# Minibinder design against a Stentor coeruleus EF-hand protein

The target is an EF-hand domain-containing protein from Stentor coeruleus.

Target sequence: MSAPHQDIQKILDDEDLLAQVSEKMFNAVDADHSGSIEKKELKTAMRTIARQVGIDLPTDEQVNEALIQLDIDGSGNIDLIEFKELIRQLLEALKS

Starting binder sequence: MEEEEEEEEERVRRLFEELIKQFAEVLMFFAKDDSEETKEEIKEIAEAILFMYLLLKIRKIKVDDFIEILEKLAKFFKKLVKKIKKKKEEEEED

Folding the sequences together gives this model.
């Protein structure tokens, strides 16, 4: 197993570390400090990153479909707890 | 045919490992960082995390497009790590 996978597992095993990283990143995206990331902020983040990395994907249709699937509680908002779980799921996917 | 598919899987695995390397380095770095000078970079990383999470939810992406996205994300994180390290070095020297 490579060193990067060990670093990811270290974060997954350390709840305090995961929480600290998650909170710092959540606060950076939640610029108005509302305590939630809204659907429009998710769309903005998608377009910003796609432009920065120079890709034409995802399309607006793909984004809208994914947002419908992500509507976890019907509000369309992501709070800190959900954001941390999102990071955990991403780390688990990257590790495997 | 099987050999060709195994080579594509190996390329994807190497791209995942490069992405993991850059992403893990970023996360370990920001677990300890309290600087406001990297606040913009932290936002870009968080936005990239949301982007990667959304990609996991999109089911109908062509393999070639997915490989291109992974490659560009790995390069994006690599550039971001270099920018952050340079800012921290300048801050400490000044």

Every structure and binding outcome described here is a computational prediction rather than a measurement.

## F16->K, L27->F, Y53->W

These mutations are predicted to stabilize the complex, and the design becomes the current lead. K16 keeps the old contact with target L94 and adds a hydrogen bond to the backbone of target S96. F27 stays against target I11 and V21, trading M25 and L91 for L18. W53 retains target L70 and L86, reaches A66 and hydrogen-bonds to Q89. Tryptophan plausibly suits a hydrophobic patch with a polar edge, though any of the three mutations could supply the gain.

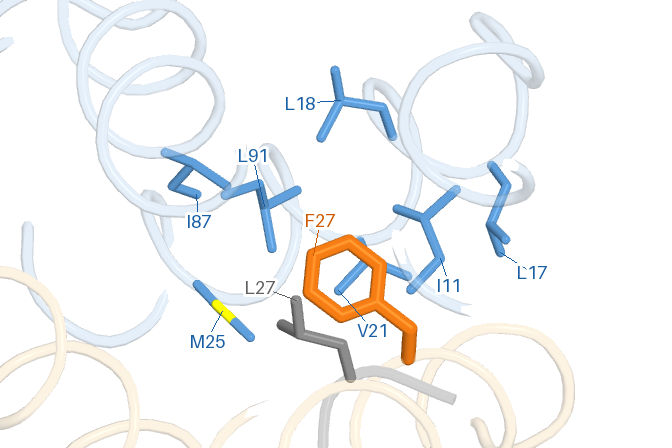
Binder L27->F near target I11, L18 and V21, with the old side chain gray, the new one orange and target residues blue. Each close-up shows one of several predicted models, with close polar atoms joined by dashes; the text goes by what most predictions agree on, which may be fewer bonds.

## A24->H, A48->R, M52->E

The predicted effect is strongly negative, and the lead stands. H24 meets target D7 and I11, and R48 meets target I49, all of which the alanines only grazed. E52 largely loses methionine's contact with target L90. Placing charges beside hydrophobic side chains probably costs more than the added contacts return.

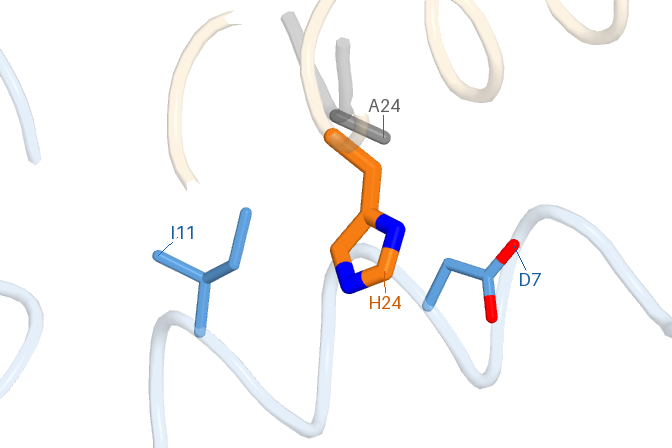
Binder A24->H with target D7 and I11.

## E47->V, I69->F, F76->R

This set is computed to be highly unfavorable and is dropped. In the lead, E47 lies against target A45 and I49, I69 against target I55 and L57, and F76 against target I49, Q52 and V53. The mutant cannot be placed reliably on the target, so there are no new contacts to show which mutation is responsible.

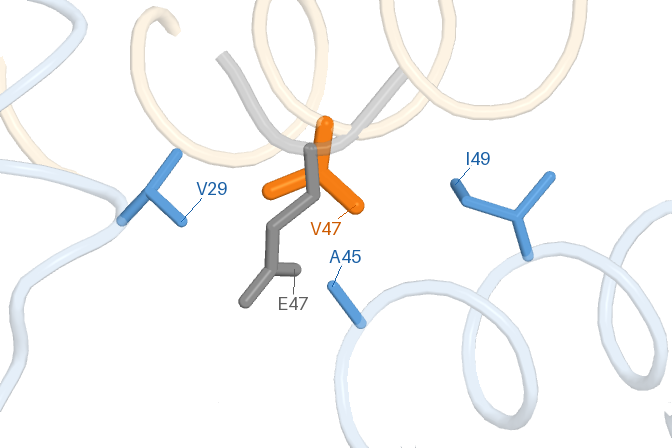
Binder E47->V with target V29, A45 and I49.

## E44->V, A46->F, K57->I

Together these are predicted to be very damaging, so the lead is unchanged. V44, like the glutamate, is peripheral. F46 extends beyond target M25 to V29, I37, L42 and F83, while binder F51 loses target M46, suggesting that the new ring displaces the helix. I57 gains target Q69 but cannot make lysine's hydrogen bond to target Q89.

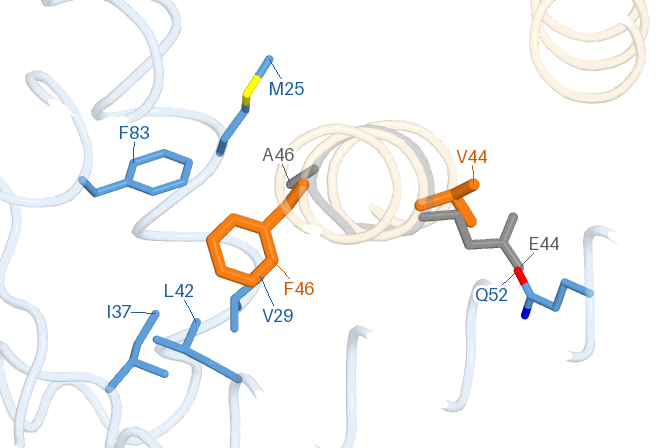
Binder A46->F and E44->V with target M25, V29, I37, L42, Q52 and F83.

## I20->F, I58->P, R59->Q

The design is predicted to destabilize the complex and is set aside. F20 keeps target I8 and L94 and exchanges P4 for H5 and K95. In the binder loop, P58 gives up target Q62 and Q59 loses a faint contact with target Q69. Proline may distort this loop, since nearby binder L54 and K57 also lose contacts.

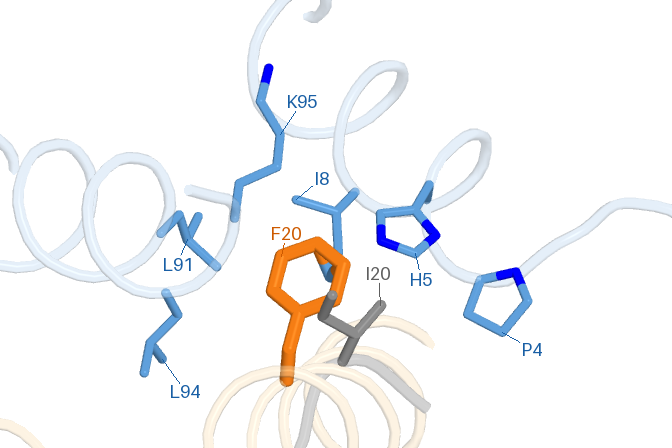
Binder I20->F with target P4, H5, I8, L94 and K95.

## D33->V, I58->V, F76->L

These mutations are predicted to be harmful and are not kept. V33 preserves the backbone hydrogen bond to target K24, and V58 still touches target Q62. The clearest change is at binder position 76, where leucine only brushes target I49 and Q52 and misses V53. It may cover this surface less well than a flat ring.

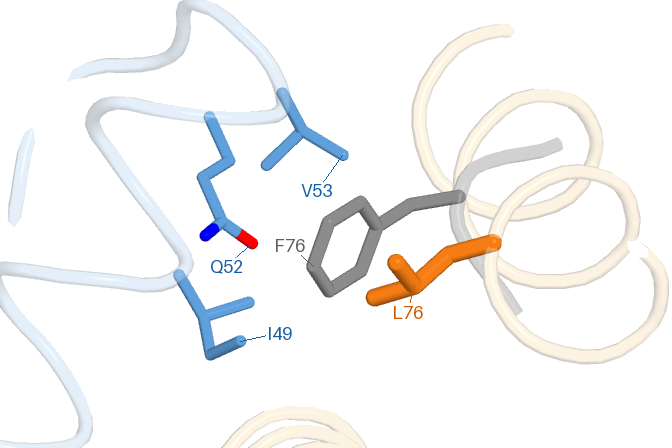
Binder F76->L with target I49, Q52 and V53.

## E47->K, L50->R, F76->Q

The computed effect is severely negative, and the lead stays. No trustworthy bound arrangement emerges. L50 had sat among target L42, M46, F83 and L86, where arginine's charge would probably be costly to bury. However, the design also reverses the charge at binder position 47 and removes the ring at 76, so the cause is unresolved.

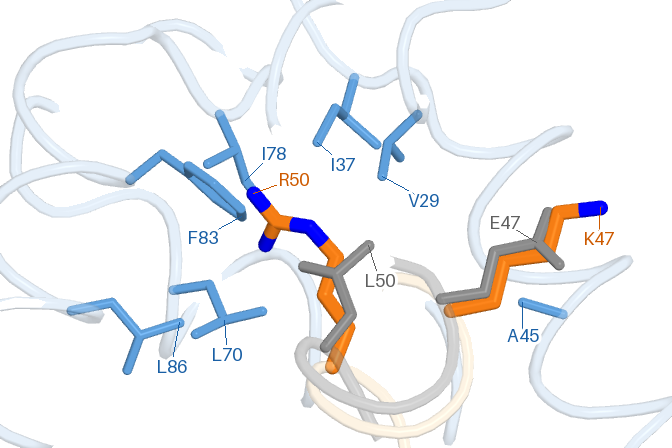
Binder L50->R and E47->K with target V29, A45, L70, F83 and L86.

## I49->A, F51->L, M52->L

This combination is predicted to be advantageous and becomes the current lead. Binder A49 withdraws from target M25 and only skims I87 and L90. L51 keeps target M46, I49 and A50 but releases I55, L57 and P58. L52 adds target L94 to the existing L90 contact. Smaller hydrophobic side chains may let the binder's second helix sit more comfortably, although their separate contributions are unknown.

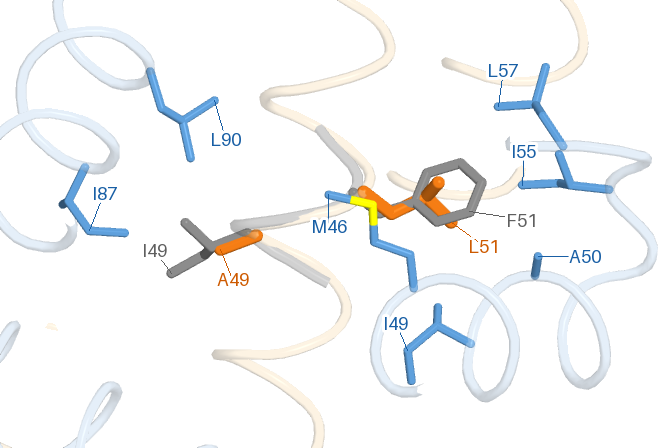
Binder F51->L and I49->A with target M46, I49, A50, I55, L57, I87 and L90.

## M28->L, I42->E, A46->G

The predicted effect is negative, and the lead is retained. L28 loses an already marginal contact with target L17. Both I42 and A46 had rested on target M25, whereas E42 merely grazes target A28 and G46 target V29. Losing their hydrophobic contact with the methionine is a likely cost, and glycine may also weaken the helix.

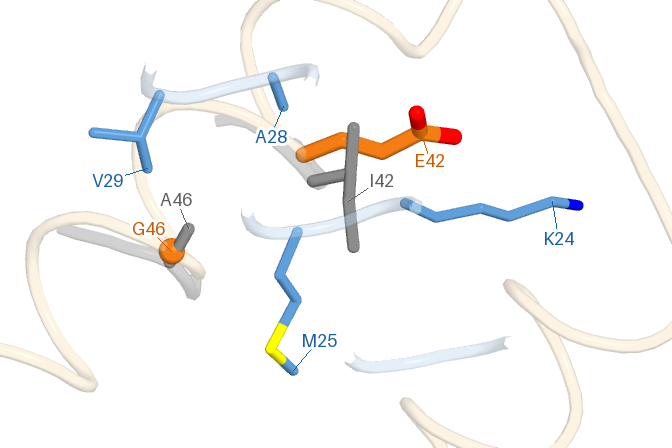
Binder I42->E and A46->G with target K24, M25, A28 and V29.

## F27->V, F30->V, I69->L

These changes are computed to be unfavorable and are discarded. V27 holds target I11 and V21 but no longer reaches L18 or L91. V30 keeps the backbone hydrogen bond to target K24 and gains contact with K24 and M25, while L69 loses target L57. Valine may be too short for the hydrophobic space around binder position 27.

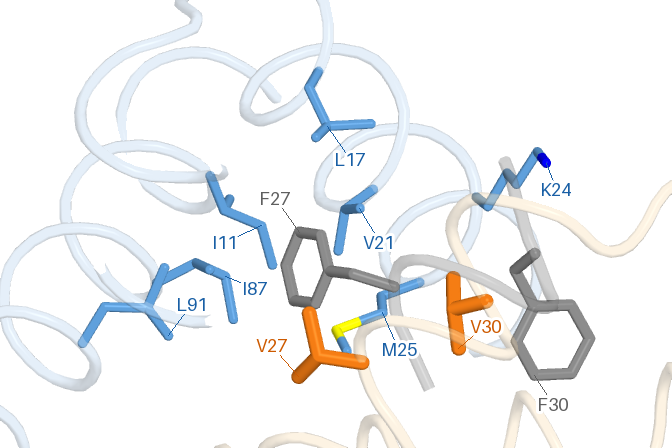
Binder F27->V and F30->V with target I11, V21, K24, M25 and L91.

## L51->R, K72->V, L73->I

The set is predicted to be tolerated, with no gain to displace the lead. R51 still lies along target M46 and I49 and hydrogen-bonds to the backbone of A45. V72 exchanges target V53, I55 and a hydrogen bond to the G54 backbone for I49, and I73 leaves target I55. Arginine's long aliphatic stem may stand in for leucine while its tip finds a polar partner, possibly offsetting those losses.

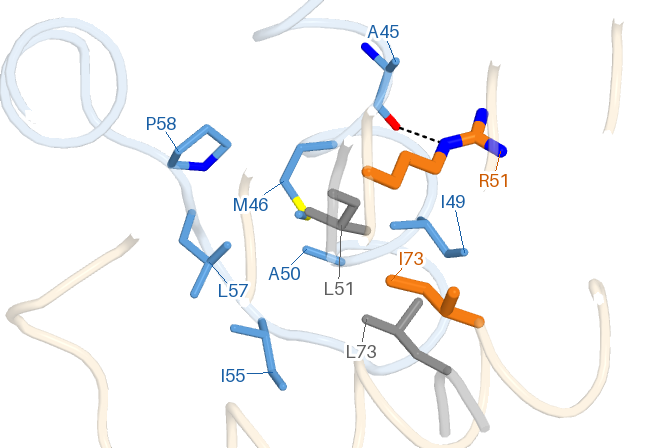
Binder L51->R and L73->I with target A45, M46, I49, A50 and I55.

## D34->S, A48->M, F76->H

These mutations are predicted to be harmless but no improvement, so the lead remains. S34 forfeits the salt bridge to target K24, which therefore seems dispensable. M48 touches target I49, as alanine did. H76 loses target I49 but stays on V53 and hydrogen-bonds to Q52, suggesting that a polar ring can serve here.

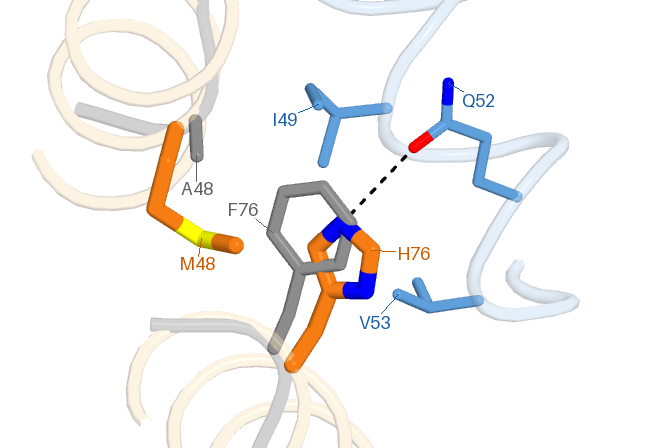
Binder F76->H and A48->M with target I49, Q52 and V53.

## F27->Y, E44->D, L52->Y

The design is predicted to destabilize the complex greatly and is not adopted. Y27 hydrogen-bonds to target S22 and shifts from L18 and L91 toward M25 and I87. D44 remains peripheral, and Y52 keeps target L90 and L94. The contacts give no clear explanation, but burying hydroxyl groups in these hydrophobic sites could outweigh the new hydrogen bond.

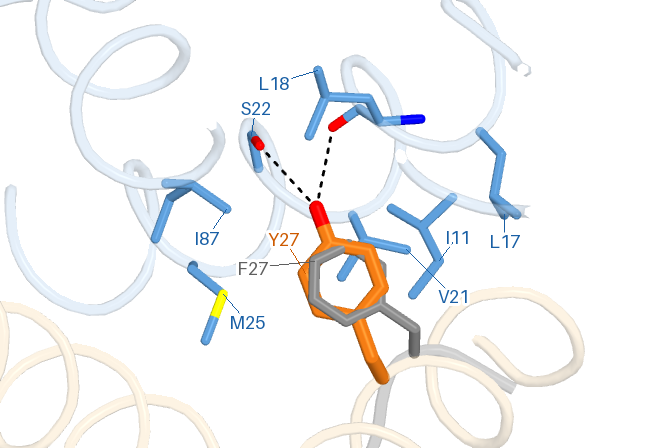
Binder F27->Y with target I11, L18, V21, S22, M25 and I87.

## F30->Y, K43->V, A48->R

A large negative effect is predicted, and the lead holds. Y30 keeps the backbone hydrogen bond to target K24 but loses V21, and V43 still meets target A28. R48 has little contact with target I49, while distant binder K16 and L19 both lose target L94. Both designs containing R48 fare badly, which casts suspicion on arginine there without isolating it.

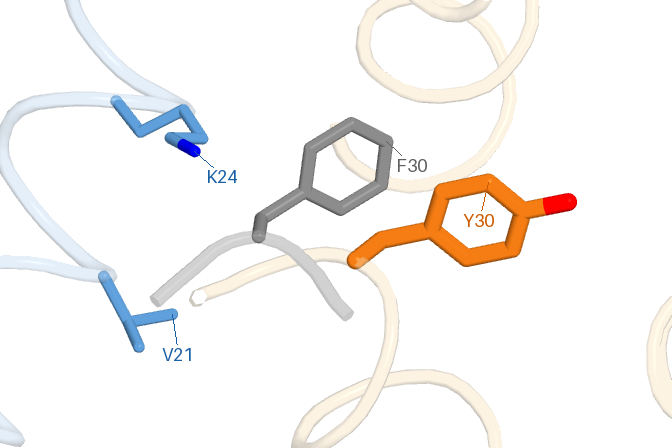
Binder F30->Y with target V21 and K24.

## E17->R, A31->V, L73->Y

This trio is predicted to be damaging and is left behind. R17 stays at the fringe near target H5, V31 makes firmer contact with target L17, and Y73 moves from target I55 to V53. Binder I20 loses target P4 and binder F27 loses target L18, so the first helix may have shifted, but no single cause stands out.

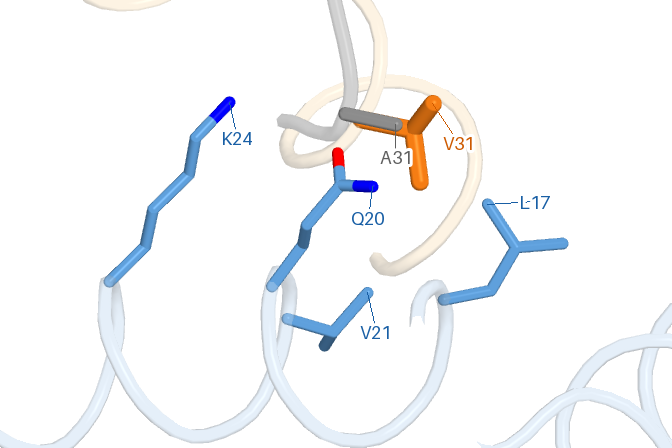
Binder A31->V with target L17, Q20, V21 and K24.

## F30->Y, L50->Q, W53->F

The predicted effect is neutral, and the lead is kept. Y30 now preserves both of phenylalanine's interactions, with target V21 and K24, so it seems unlikely to explain the earlier large loss alone. Q50 retains target L42, M46 and F83 but loses V29 and L86. F53 still covers target A66, L70 and L86, and touches Q89 without hydrogen-bonding. An uncharged polar residue at binder position 50 and a smaller ring at 53 appear acceptable together.

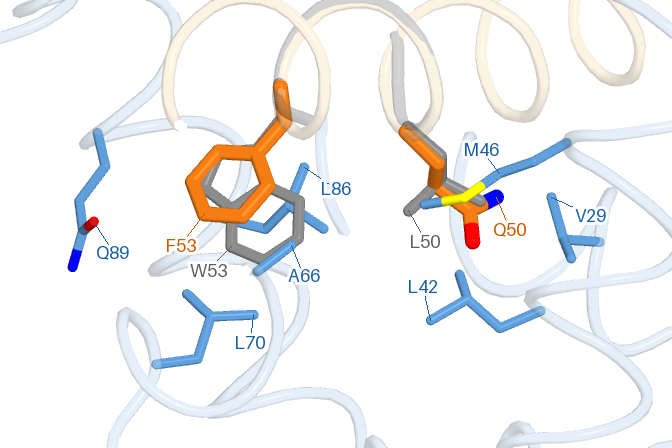
Binder W53->F and L50->Q with target L42, M46, A66, L70, L86 and Q89.

## K16->S, M28->K, A46->V

These mutations are predicted to be very harmful and are rejected. S16 loses the lead's hydrogen bond to the target A93 backbone and most contact with L94, and K28 finds no lasting partner. V46 adds target V29, but binder I42, K43 and L50 lose target M25, A28 and V29, respectively. As with phenylalanine, extra bulk at binder position 46 may push neighboring residues away.

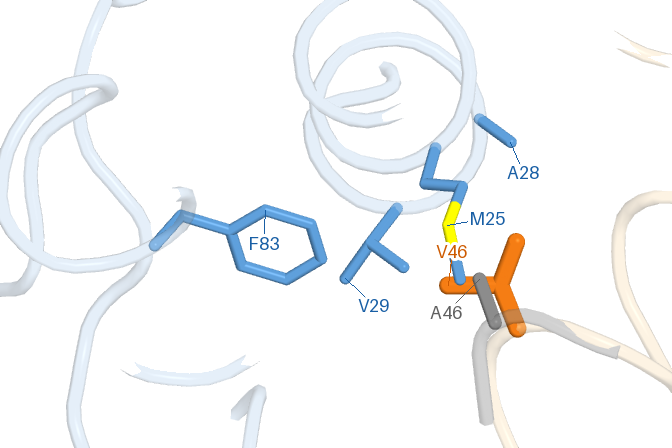
Binder A46->V with target M25, A28, V29 and F83.

## I20->L, A24->I, I58->V

The predicted effect is positive, and this design becomes the current lead. L20 keeps target I8 and L94 and trades P4 for H5 and K95. I24 reaches target P4 and I8 as well as D7, plausibly filling space that alanine left open. V58 contacts target Q62 in place of L57. Since V58 also appears in an unfavorable design, the first-helix pair is the likelier source of the gain, though this is not isolated.

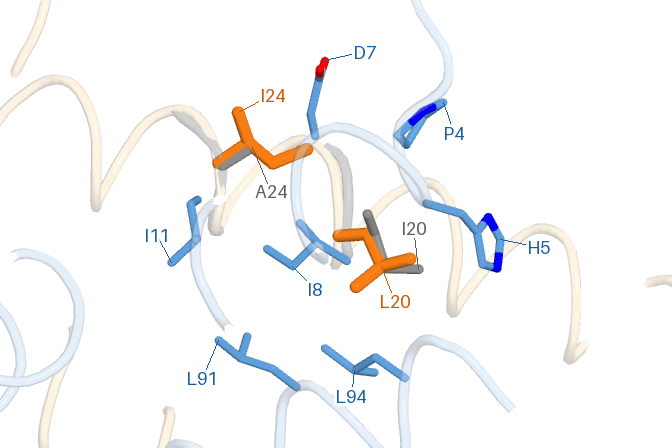
Binder I20->L and A24->I with target P4, H5, D7, I8 and L94.

## The final design and what the target wants

This last lead is the best design overall, with a confidently modelled interface and a predicted complex far more favorable than the starting one. It carries F16->K, I20->L, A24->I, L27->F, I49->A, F51->L, M52->L, Y53->W and I58->V.

Final binder sequence: MEEEEEEEEERVRRLKEELLKQFIEVFMFFAKDDSEETKEEIKEIAEAALLLWLLLKVRKIKVDDFIEILEKLAKFFKKLVKKIKKKKEEEEED

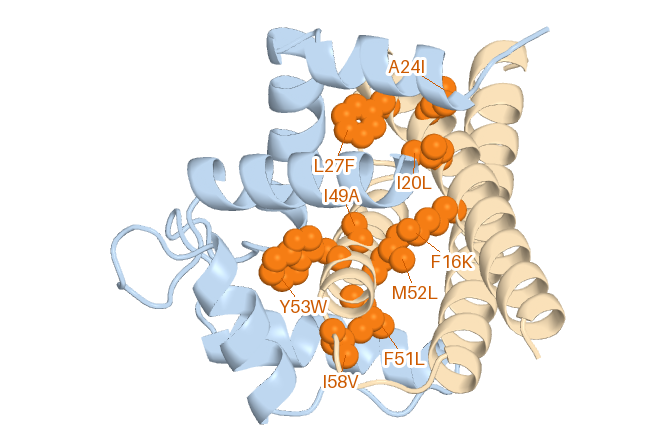
The final complex, with the target pale blue, the binder pale orange and side chains that differ from the start as orange spheres.

The predictions favor a mainly hydrophobic interface with hydrogen bonds at its edges. On the binder's first helix, they favor aliphatic L20 and I24 around target I8, F23 and F27 against target L91 and its neighbors, and K16 reaching the backbone near the target's C terminus.

On the binder's second helix, they favor I42 and a small A46 over target M25, alanine at 49, and leucines at 50 to 52 against target M46, F83 and L90. An aromatic residue at 53 covers target L70 and L86, with W53 and K57 both hydrogen-bonding to target Q89. On the third helix, a ring at 76, either phenylalanine or histidine, suits the surface around target V53.

Because mutations come in groups, the warnings are tentative. The predictions disfavor designs with valine or tyrosine at binder position 27, glycine or added bulk at 46, arginine at 48 or 50, glutamate at 42 or 52, tyrosine at 52, or proline at 58. Designs that replace both E47 and F76 lose a reliable binding mode. Extra contacts alone do not signal better predicted binding, especially when a larger side chain gains them while its neighbors lose theirs.